Side-chain swaps in a nanobody against a KEOPS subunit

The target is an archaeal subunit of the KEOPS complex, or possibly one domain of it. The site considered here spans strand, loop and helical surfaces.

Target sequence: MPEASTTIDIHYEDSKTARSIMEAISPDNLDAPEGIDVAAKVEGNTLKISISCSRDIGSLLSTVDDLLSCIQAAESAIDKIEK

Starting nanobody: QVQLVESGGGLVQAGGSLRLSCAASGRTSSIVQMGWFRQAQGKEREFVATIDLSDGSTYYTNSVKGRFTISRDDATNTVYLQMNSLKPEDTAIYYCAASNIDVPLRPGREKRYKYWGQGTQVTVSS

Here is the predicted structure of the unmutated complex.
Amino acid sequence: MPEASTTIDIHYEDSKTARSIMEAISPDNLDAPEGIDVAAKVEGNTLKISISCSRDIGSLLSTVDDLLSCIQAAESAIDKIEK
Amino acid sequence: QVQLVESGGGLVQAGGSLRLSCAASGRTSSIVQMGWFRQAQGKEREFVATIDLSDGSTYYTNSVKGRFTISRDDATNTVYLQMNSLKPEDTAIYYCAASNIDVPLRPGREKRYKYWGQGTQVTVSS
Repeated sequence: MPEASTTIDIHYEDSKTARSIMEAISPDNLDAPEGIDVAAKVEGNTLKISISCSRDIGSLLSTVDDLLSCIQAAESAIDKIEK
Repeated sequence: QVQLVESGGGLVQAGGSLRLSCAASGRTSSIVQMGWFRQAQGKEREFVATIDLSDGSTYYTNSVKGRFTISRDDATNTVYLQMNSLKPEDTAIYYCAASNIDVPLRPGREKRYKYWGQGTQVTVSS
């Protein structure tokens, strides 16, 4: 009974980076709120994320914003490690 | 790593026109969205316009529709903001922004944009 869903495509310069970000945002590393399902996969250099929310579109938009903030933090951490 | 450099700002009388440019350099192959935000003194930064670099789709904030046009030059990784019929209310620092993220919902949200320019001042006098 999902009320809303969306997809997010994040483009990187290489697939190694895309996979590193995917692992950083895995369910084991995030406290997913109730009613939110997040799935991620890497295709080529692109991280593809599907989000479904059983509540409403306002909850979906908030979840998208929070996820993107986490992704930006992970990207910053990876940039500092890679040389 | 992407660097954005704005140009074209300045002083213009109300009713006049200005054209802003934003050149992107560095590792730009993953950039899929570019746009403009502005910040007037004492106010929060606000979305102005954005363009999807894959299909050319544009999106504008309501207060600039019909007056501003965003466009791109694929050959030089440059986007432009043509600002016509300028009003004193358009006075602000204009920032170029770029993103490697496609989200179908609300493409003008500031959190979607990873890279930012230094800003260029636009002043519209009456």

All structures are modeled, so every effect on binding is a prediction, not a measurement. Numbering is sequential along each chain, not by an antibody scheme. Swaps are always in the binder, and each mutant is made from and compared with the working design, the best so far. This is initially the starting nanobody, which the model cannot place reliably on the target.

The first mutant combines I101->Q and R109->F in CDR3, where neither residue has established contacts. Carrying these swaps, the binder forms a weaker predicted interaction than the working design. Its placement remains uncertain, so contacts offer no explanation.

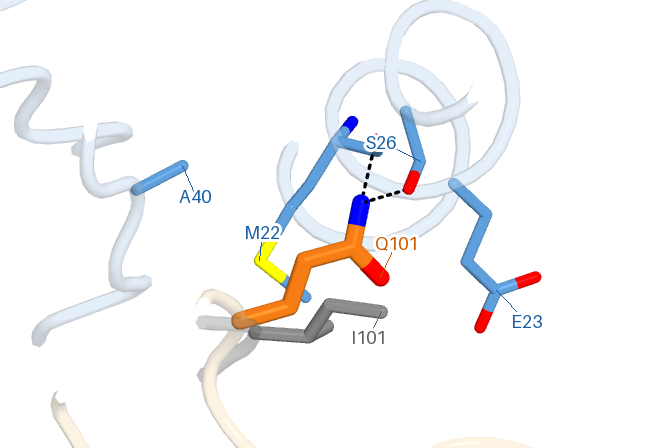
I101->Q near target M22, E23, S26 and A40, with the old binder overlaid on the new pose; old side chains are gray, new ones orange and target residues blue. Each close-up shows one of several predicted models, with close polar atoms joined by dashes; some don't hold up in repeat predictions, and the text doesn't count them.

R112->F replaces another CDR3 residue with no known partner. The binder is now predicted to bind more readily, and this mutant becomes the working design. It adopts a defined pose, with F112 against target L68. A neutral ring plausibly suits this hydrophobic helical surface better than a charged arginine.

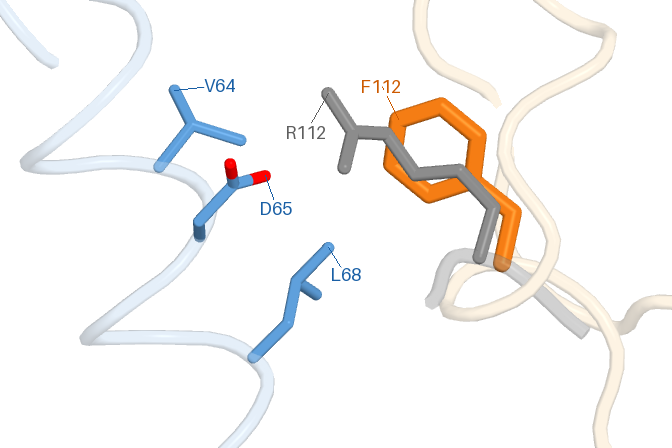
R112->F with target V64, D65 and L68.

The next mutant carries S30->N, I101->Y and R106->I. In CDR1, S30 lies against target H11 and Y12 and hydrogen-bonds to target E13; I101 touches target I10, and R106 touches target L61. After these swaps, the predicted affinity is lower. The pose becomes uncertain, and no single swap can be blamed.

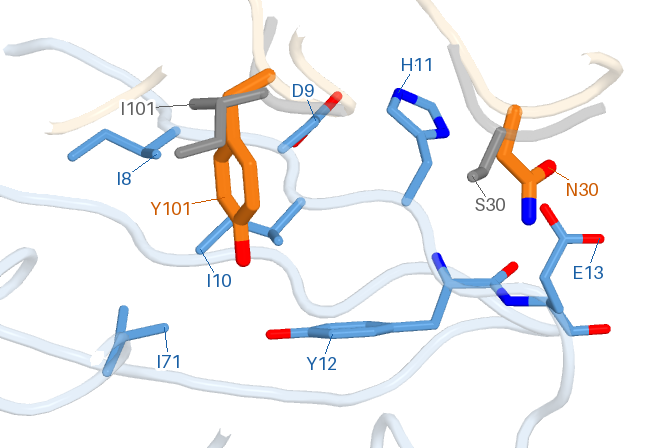
I101->Y and S30->N overlaid on the earlier pose, along target I8 to E13.

S30->N is then paired with I101->K, altering the same contacts with target I10 and H11 to E13. With this pair, the modeled binder grips the target much worse and has no reliable placement. Either the longer amide or the new charge could be responsible.

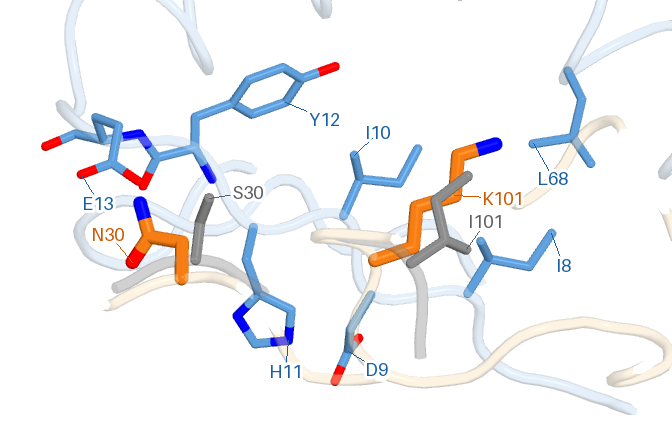
S30->N and I101->K overlaid on the earlier pose, near target I10, H11, E13 and L68.

I101->K alone changes only the side chain beside target I10. According to the model, it likely diminishes binding greatly, again leaving the pose unresolved. Lysine is thus sufficient for a large loss, probably because a charge is costly in a hydrophobic contact.

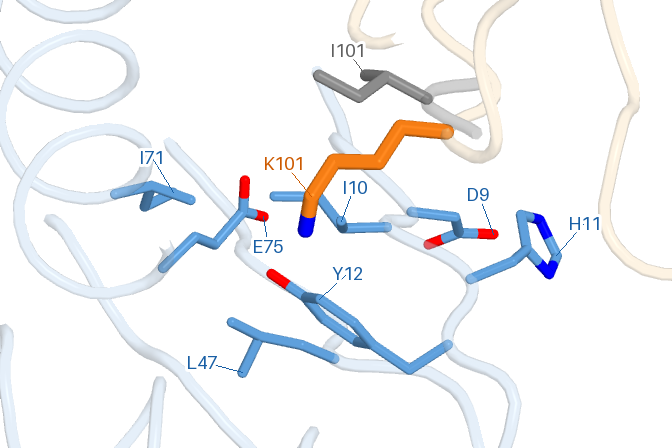
I101->K overlaid on the earlier pose, near target I10, Y12, L47 and I71.

Another mutant combines S30->T, V32->F and K111->I. Besides the S30 contacts, these affect V32, which touches target H11, and K111, which touches target L68 and hydrogen-bonds to target S69 and, through a backbone bond, Q72. The computed interaction is weaker than that of the working design, with no dependable pose. Isoleucine cannot make side-chain hydrogen bonds and phenylalanine may crowd target H11, but these effects are not separated.

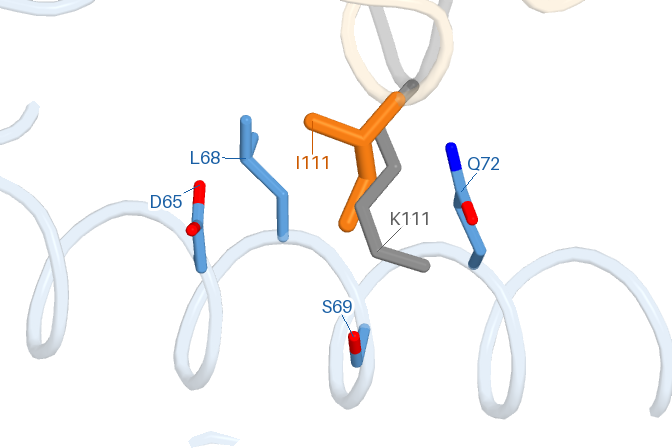
K111->I with target D65, L68, S69 and Q72.

S29->I, I101->V and F112->L alter a hydrogen bond to target E13 and the contacts with target I10 and L68, respectively. The binder is expected to bind about as before, and the swaps are not kept. I29 rests against target E13, V101 reaches target I10 and L68, and L112 only grazes target L68. S30 also loses its hydrogen bonds to target E13, suggesting that they are dispensable.

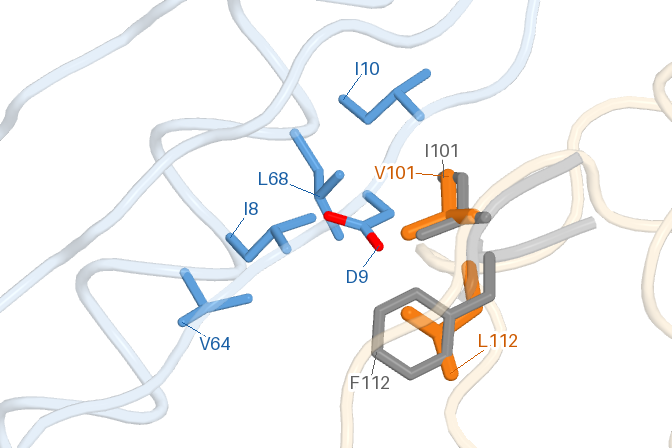
I101->V and F112->L with target I8, I10, V64 and L68.

V32->F and L105->Y enlarge residues that touch target H11 and target T6 and L61, respectively. After these swaps, the computed affinity is lower and the pose is uncertain. Both mutants containing F32 fare poorly, which is consistent with crowding, although neither isolates it.

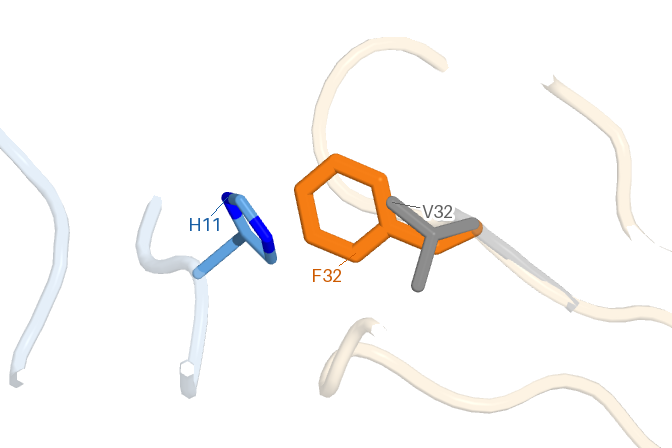
V32->F overlaid on the earlier pose, beside target H11.

I101->R and L105->F change the residues facing target I10 and target T6 and L61. With them, the predicted grip is far worse, and the model cannot settle on a pose. Arginine probably shares the drawback of lysine at 101, leaving the effect of F105 unknown.

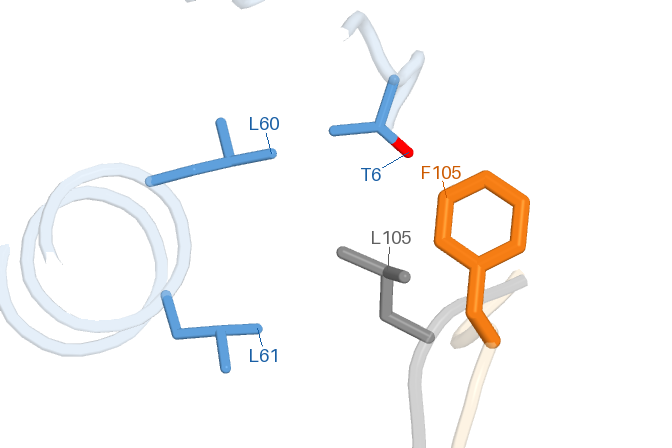
L105->F overlaid on the earlier pose, near target T6, L60 and L61.

S30->T and F112->Q modify the contacts with target H11 to E13 and target L68. The model indicates that they likely have little effect on binding, and neither is kept. T30 lies along target H11, Y12 and E13, while Q112 makes marginal contact with target L68, which I101 now also touches. Since glutamine is tolerated here, the earlier gain at 112 may owe as much to removing arginine as to adding a ring.

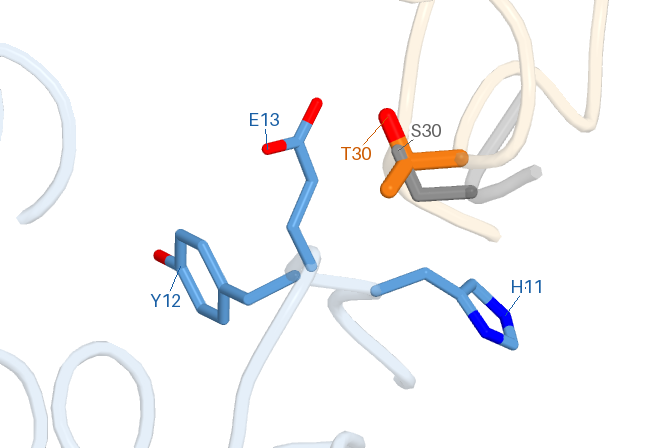
S30->T with target H11, Y12 and E13.

N100->L is combined with R106->Y. N100 lies against target H11 and hydrogen-bonds to its backbone through both main chain and side chain; R106 touches target L61. This binder forms a far weaker predicted interaction and lacks a reliable pose. Losing a polar group at 100 or the charge at 106 could each contribute.

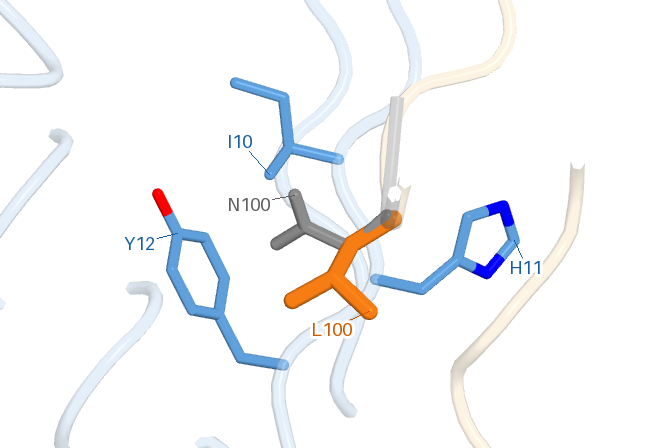
N100->L with target I10, H11 and Y12.

R27->H, L105->T and K114->Y replace a contact with target E13, contacts with target T6 and L61, and a salt bridge to target E75, respectively. The binder is now expected to bind much less readily, and its placement is unresolved. Tyrosine cannot form the salt bridge and threonine offers less hydrophobic surface, but the cause is not isolated.

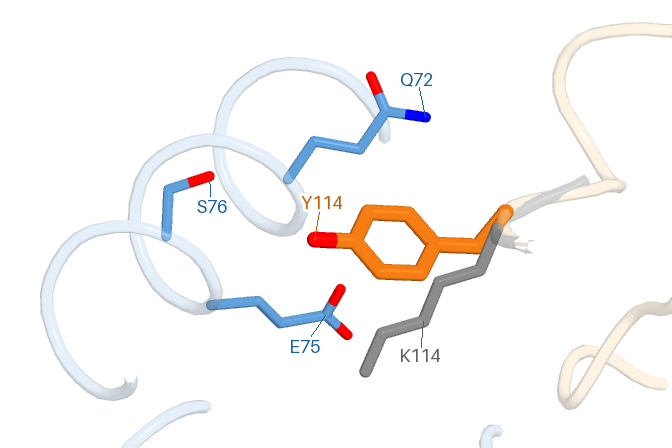
K114->Y with target Q72, E75 and S76.

F112->W enlarges the ring beside target L68. After this swap, the predicted affinity is about the same, and F112 stays. W112 still touches target L68, while K111 no longer does, so the extra bulk appears to bring no net benefit.

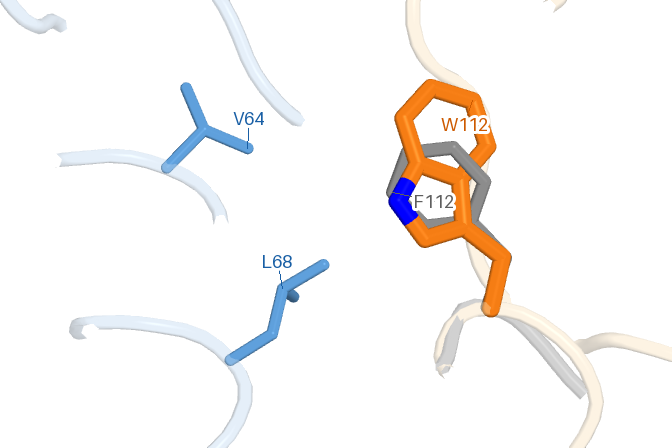
F112->W with target V64 and L68.

N100->H and V103->L change the residue bonded to target H11 and the one touching target I8. With these swaps, the modeled binder grips better and becomes the working design. H100 keeps the main-chain bond to target H11 and loses the side-chain one, but touches target I10 and Y12 and hydrogen-bonds to target E75. L103 still meets target I8. A polar ring linking strand and helix could explain the gain, though L103 may contribute.

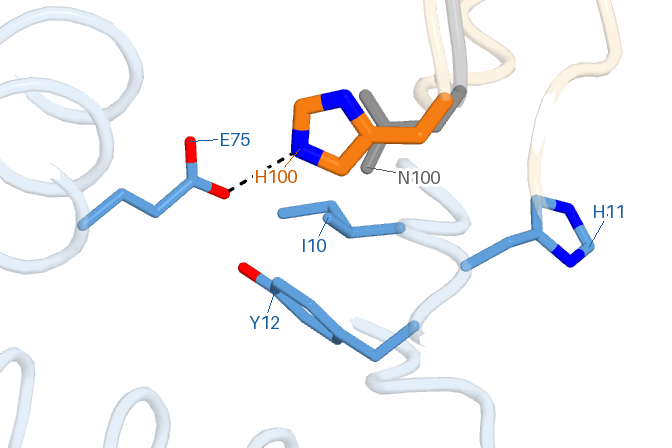
N100->H with target I10, H11, Y12 and E75.

D52->T and S57->N, at CDR2 positions without persistent target contacts, accompany P104->S, where proline only brushes target T6 and T7. The model suggests that together they greatly enhance binding, and all are carried forward. None of the new residues contacts the target consistently. Elsewhere, I101 gains contact with target L68, D102 with target D9 and F112 with target D65. H100 loses contact with target I10, L103 with target I8, and D102 loses a hydrogen bond to target H11. Removing proline may let CDR3 reseat, but the contacts do not establish the cause.

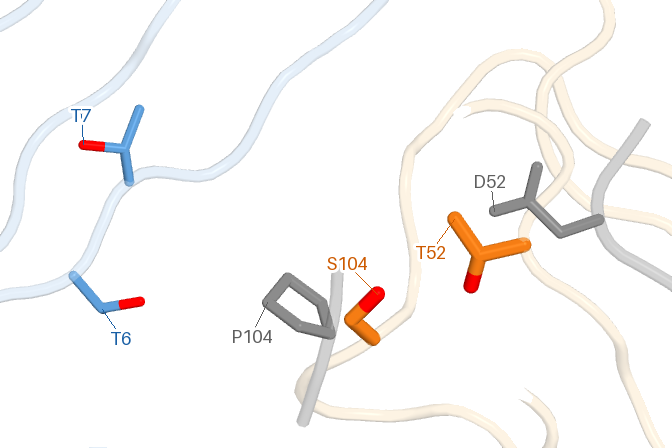
P104->S and D52->T, with target T6 and T7.

I101->V and L105->R alter residues that now touch target I10 and L68 and target T6, respectively. The computed interaction is much weaker than that of the working design. V101 retains only target I10, R105 hydrogen-bonds to target T7, and H100 gains a bond to the target H11 backbone. D102, R106 and F112 lose contact with target D9, L61 and D65, respectively. Valine was tolerated earlier, so arginine is the likelier cause, although the background differs.

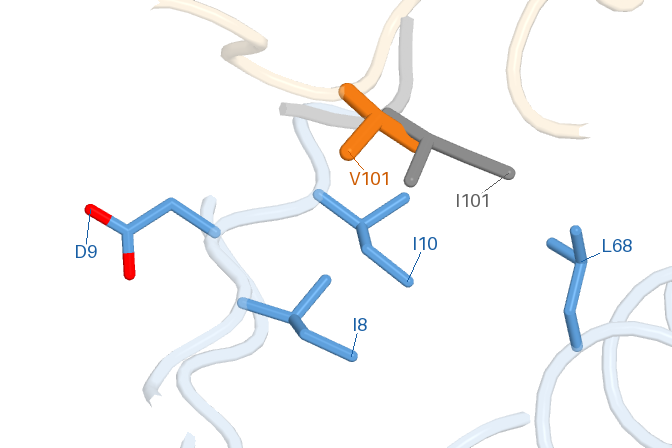
I101->V with target I8, D9, I10 and L68.

S29->E and K111->R replace residues hydrogen-bonded to target E13 and to target S69 and Q72. The binder is predicted to bind about as before, and the working design stands. R111 preserves the lysine's bonds. E29 puts a negative charge near target E13, and S30 loses its bonds to that residue, again at little apparent cost.

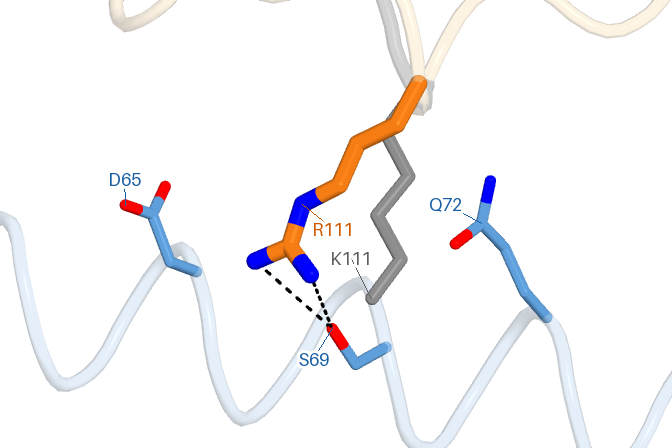
K111->R with target D65, S69 and Q72.

The best design overall carries D52->T, S57->N, N100->H, V103->L, P104->S and R112->F. Its predicted binding is far stronger than at the start, and its interface is modeled with confidence.

Final nanobody: QVQLVESGGGLVQAGGSLRLSCAASGRTSSIVQMGWFRQAQGKEREFVATITLSDGNTYYTNSVKGRFTISRDDATNTVYLQMNSLKPEDTAIYYCAASHIDLSLRPGREKFYKYWGQGTQVTVSS

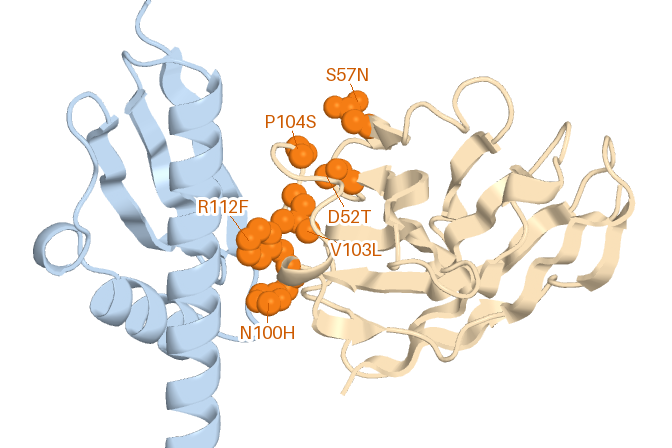
The final complex, with the target pale blue, the binder pale orange and side chains that differ from the start as orange spheres.

The predictions favor a CDR3 that spans the target's strand and helix. Binder positions 100 and 102 pair through their backbones with target H11 and D9, and histidine at 100 also reaches target E75. Position 101 suits a branched hydrophobic side chain against target I10 and L68. Position 112, beside target L68, accepts several neutral residues, with none outperforming phenylalanine. R106 and R109 form salt bridges with target D65, and lysine or arginine at 111 bonds to target S69. In CDR1, V32 meets target H11, while the hydrogen bonds from S29 and S30 to target E13 appear less important. T52, N57 and S104 are favored as a group, without steady contacts of their own.

The clearest things to avoid are a positive charge at 101 and arginine at 112. Phenylalanine at 32, replacement of L105 and loss of the charges at 106, 111 or 114 also accompany weaker predicted binding, though only in combination with other swaps.